Designing a nanobody against a Streptomyces ABM domain-containing protein

The target is an ABM domain-containing protein from Streptomyces: MPILAYHHSPDWTQELYQATIDQVIPDPDNLPSGMIAHYAAPLEGGGWQVVDVWESAEHHDRFLRERVIPAAQELNAPPFETEMTELYNSLIA

The starting nanobody, numbered sequentially along its chain, is: QLQLVESGGGLVQAGGSMRLSCAASRNVPLYDMGWHRQAPGKQRELVAKIDIEETDYADSVKGRFTISRDNTKNTVYLQMNSLKVEDTAVYYCAAIDLWDGEQYWGQGTQVTVSS

All structures and binding outcomes here are computed predictions, not measurements.

Round 1 makes P29L in the binder's CDR1: predicted binding deteriorates versus the starting design. Proline rests against target T82, and leucine also reaches target D61 and M84. However, binder N27 loses its hydrogen bond to target E81, which may offset the added packing. The starting design remains the current lead.

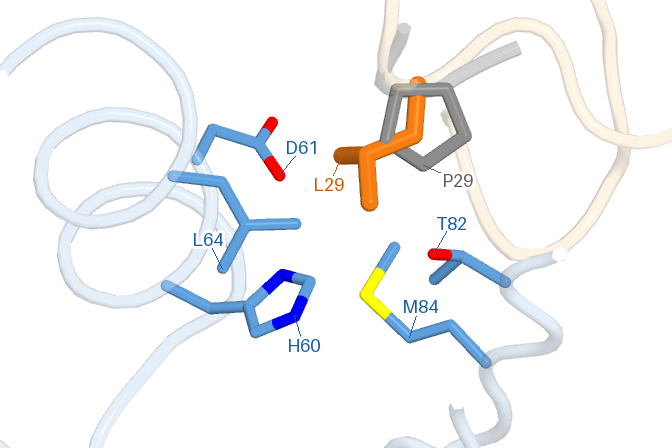
P29L, with the old side chain gray, the new one orange, and target H60, D61, L64, T82 and M84 blue. Each close-up shows one of several predicted models, with close polar atoms joined by dashes; only those that persist from model to model count as bonds in the text.

Round 2 tries P29S, and binding is expected to be greatly improved. Serine gives up the contact with target T82 but hydrogen bonds to D61 on a target helix, while the backbones of binder S29 and Y31 bond to target R65. A small polar residue seems to suit this charged surface, even though binder N27 loses its hydrogen bonds. P29S is carried forward.

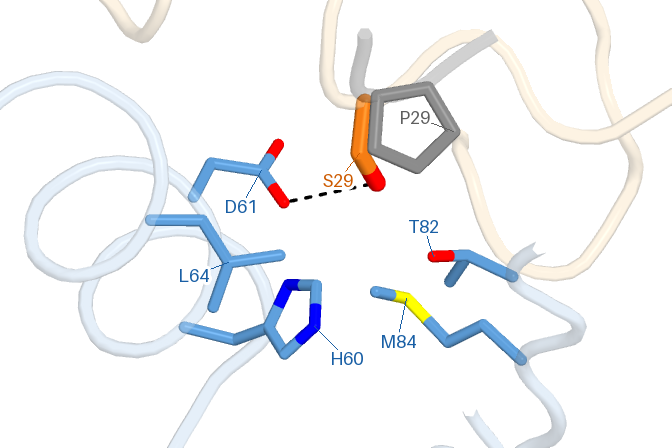
P29S beside target H60, D61, L64, T82 and M84.

When it comes to I52V in CDR2, in round 3, predicted binding stays about where it was. Valine lies against the same target residues as isoleucine, E58, D61, R62 and R65, so the extra methyl group appears dispensable. A new salt bridge from binder E54 to target R62 brings no clear benefit, and the current lead keeps I52.

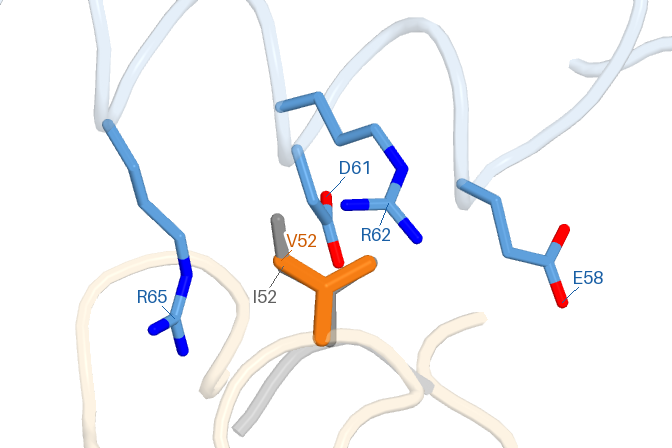
I52V against target E58, D61, R62 and R65.

Once N27D and L30D are made in round 4, the modelled interaction is severely undermined. In the current lead, N27 touches target T82 and L30 sits against target L64 and I69. The variant cannot be placed reliably. A carboxylate beside those hydrophobic residues is plausibly costly, but either substitution could be responsible.

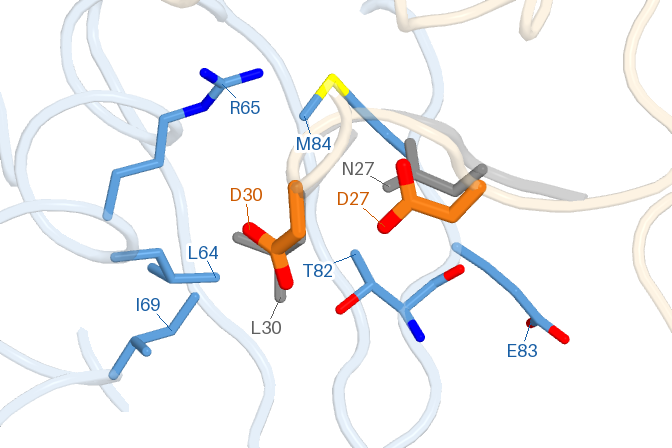
N27D and L30D laid onto the earlier design's pose, near target L64, R65, I69 and T82.

Round 5 pairs L30W with I52K: predicted binding deteriorates sharply, and no dependable pose emerges. Tryptophan may be too bulky for leucine's place by target L64 and I69, while lysine brings positive charge to where isoleucine meets target R62 and R65. The two effects cannot be separated.

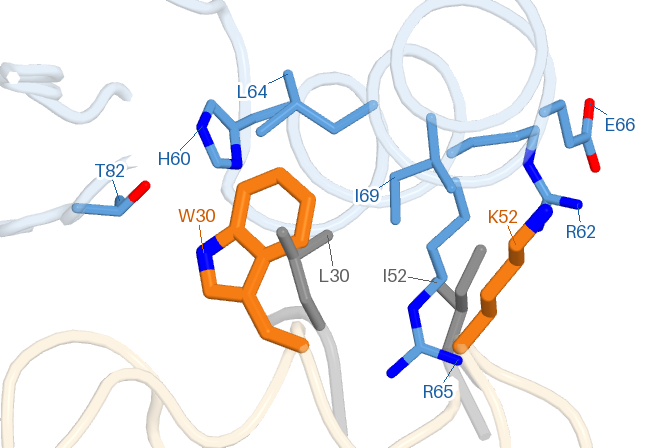
L30W and I52K laid onto the earlier design's pose, near target R62, L64, R65 and I69.

With N27V and I52F in round 6, binding is expected to be badly compromised. Valine removes the amide beside target T82, and phenylalanine puts a ring where isoleucine fits the helix around target D61 and R62. Crowding is possible, but the pose is too uncertain to show a cause.

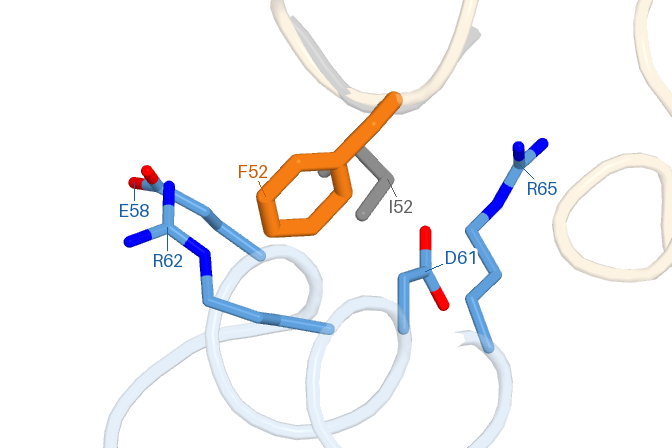
I52F with target E58, D61, R62 and R65.

As for S29A and E53D in round 7, predicted binding gets much worse. Alanine keeps the backbone bond to target R65 but has no hydroxyl for target D61. Binder D53 gains a salt bridge to target R62 while staying near the like charge of target E58. The lost hydroxyl is a likely cause, though it is not tested alone.

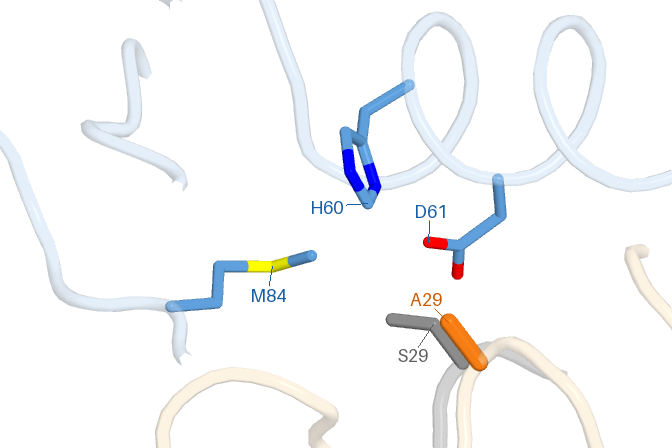
S29A beside target H60, D61 and M84.

Once round 8 introduces D51Y in CDR2 and W99M in CDR3, the modelled interaction is weakened. Position 51 trades a backbone hydrogen bond to target R65 for packing against it. Methionine retains tryptophan's contacts with target I69 and Q73 and adds A72, but misses the target loop prolines P78 and P79. Either loss could matter.

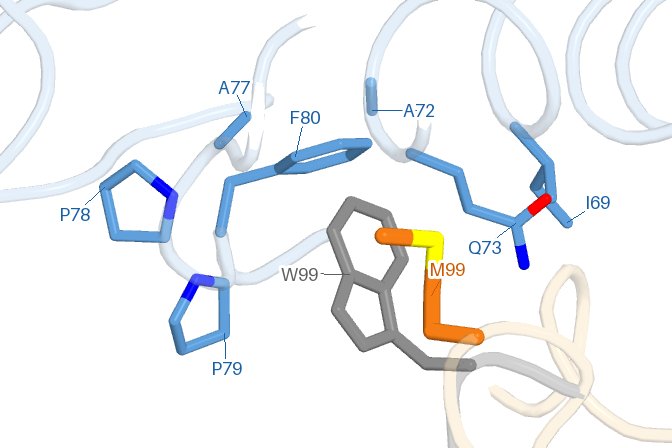
W99M among target I69, A72, Q73, P78 and P79.

Round 9 makes S29F: predicted binding falls far below that of the current lead, with no trustworthy pose. Phenylalanine cannot replace serine's hydrogen bond to target D61. Taken with the earlier leucine, this suggests that large hydrophobic side chains suit position 29 poorly.

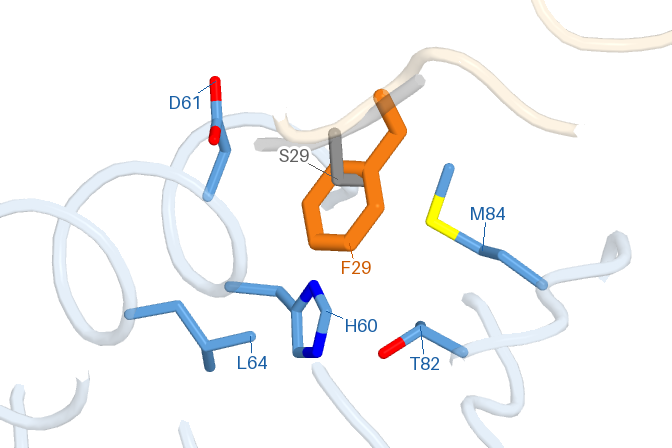
S29F beside target H60, D61, L64, T82 and M84.

With W99I in round 10, binding is expected to be heavily compromised. Isoleucine touches only target I69, losing target P78 and P79 and the backbone bond to Q73. A new salt bridge from binder D51 to target R65 does not compensate. The broad indole ring apparently spans helix and loop as a smaller side chain cannot.

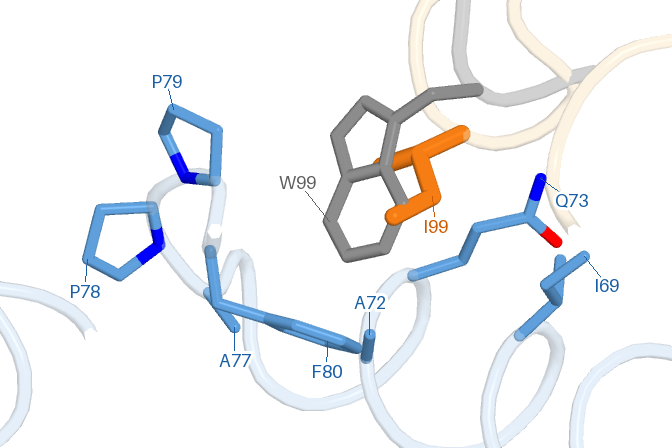
W99I among target I69, Q73, P78, P79 and F80.

In the case of D51W, in round 11, predicted binding gets worse. Like tyrosine before it, tryptophan leans on target R65 in place of aspartate's backbone hydrogen bond. An aromatic ring seems a poor exchange here.

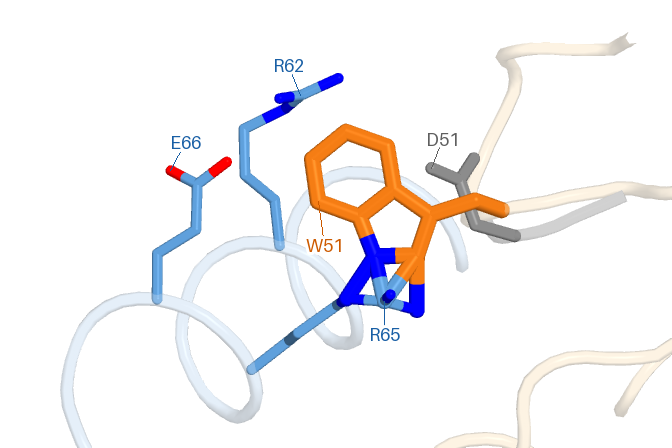
D51W near target R62, R65 and E66.

Once N27T is made in round 12, the modelled interaction is greatly weakened. Threonine touches target T82 just as asparagine does, although binder L30 loses contact with target I69. These small changes do not explain so large a drop. The current lead still carries only P29S.

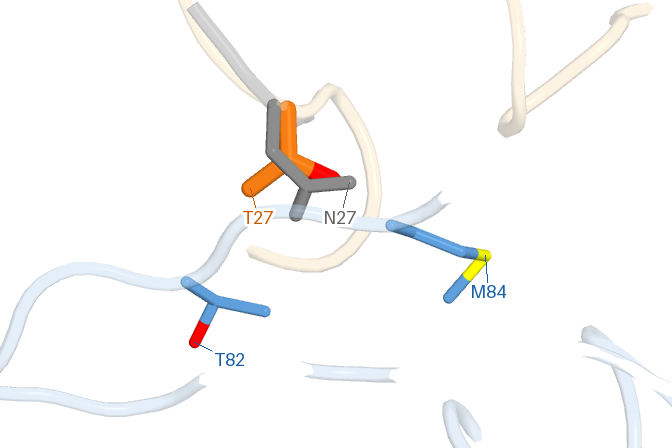
N27T beside target T82 and M84.

Round 13 makes L30R: predicted binding improves over the current lead. Arginine gives up leucine's packing against target L64 and I69 and hydrogen bonds to the backbone of target F80. In CDR3, L98 gains a backbone bond to target Q73, and W99 bonds to the backbone of target A77. A long, flexible donor appears well suited to reaching the target loop. L30R is carried forward.

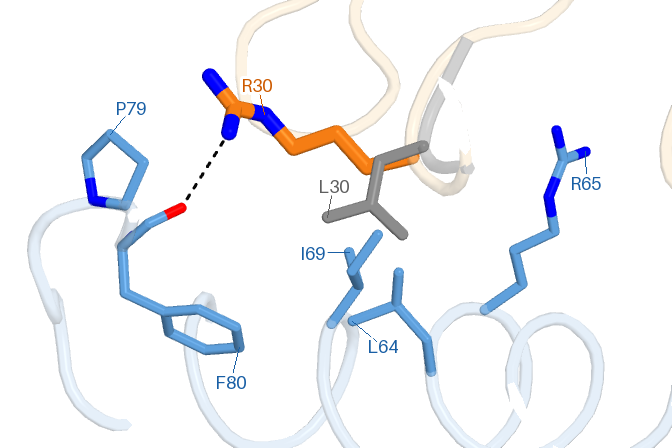
L30R among target L64, R65, I69, P79 and F80.

With V28I and D51V in round 14, binding is expected to be improved. Binder V28 and D51 only graze target R65 in the current lead. Afterwards I28 has no lasting target contact, while V51 packs against R65. Framework R69 of the binder exchanges its proximity to that like charge for a salt bridge with target D61, although binder S29 and Y31 lose their backbone bonds to R65. Compact valine may fit where aromatic rings do not, but I28 could also help by shaping CDR1. Both substitutions are kept.

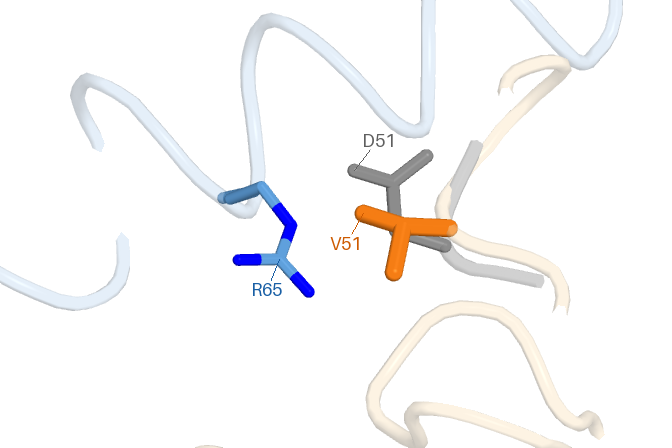
D51V beside target R65.

When it comes to E54D and L98I in round 15, predicted binding is essentially unchanged. Binder E54 has no stable target contact, and aspartate only brushes target R62. Isoleucine preserves leucine's packing against target R65 and I69 but loses the backbone bond to Q73. Elsewhere binder R30 gains contact with target I69, perhaps offsetting losses at binder V51 and W99. Neither substitution is kept.

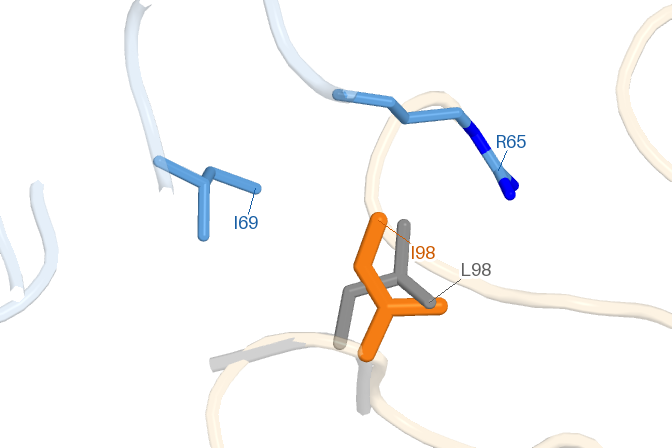
L98I against target R65 and I69.

Once S29Y and W99F are made in round 16, the modelled interaction is severely undermined, and the variant has no reliable pose. Tyrosine is far larger than the serine that bonds to target D61, and phenylalanine lacks the indole NH that presumably bonds to target A77. Both concerns agree with earlier rounds, but neither is isolated here.

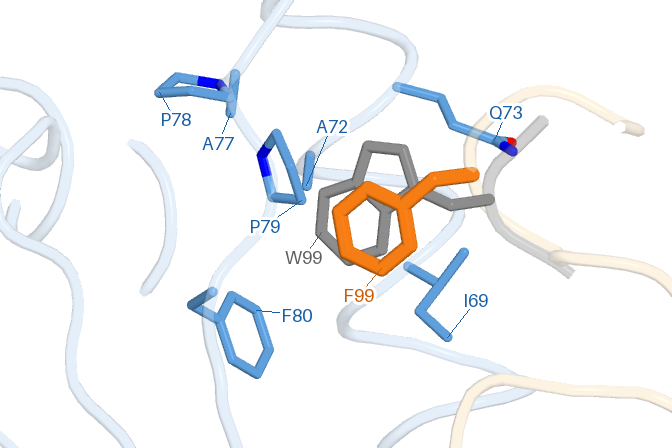
W99F among target I69, Q73, A77, P78, P79 and F80.

The best design carries V28I, P29S, L30R and D51V, and is predicted to bind far better than the start, with a confidently modelled interface: QLQLVESGGGLVQAGGSMRLSCAASRNISRYDMGWHRQAPGKQRELVAKIVIEETDYADSVKGRFTISRDNTKNTVYLQMNSLKVEDTAVYYCAAIDLWDGEQYWGQGTQVTVSS

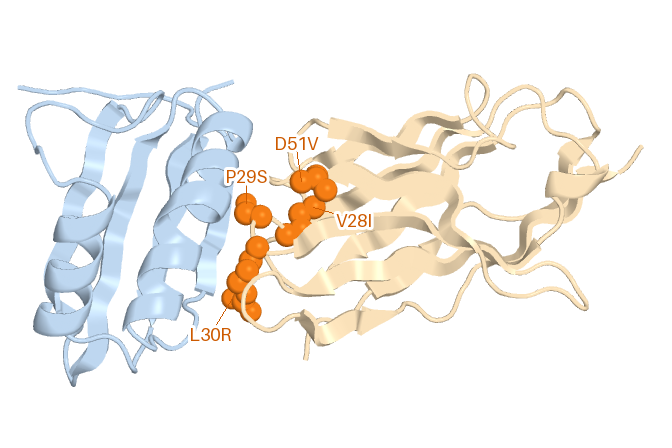
The final complex, with the target pale blue, the binder pale orange and the side chains that differ from the start as orange spheres.

The predictions favor a binder that engages both the target's helical surface around D61, R65 and I69 and its loop from A77 to F80. On the binder, this means a small hydrogen-bonding serine at 29, a long donor such as arginine at 30, asparagine retained at 27, and tryptophan at 99 to bridge helix and loop. Modest aliphatic side chains suit positions 52 and 98 around target R65, as does valine at 51, at least alongside I28. Binder R26, D32 and R69 add salt bridges to target E81, R65 and D61, respectively. The predictions disfavor bulk at 29, aromatic rings at 51, smaller residues at 99 and even threonine at 27. Aspartate or tryptophan at 30 and lysine or phenylalanine at 52 also look risky, though that evidence comes only from paired substitutions.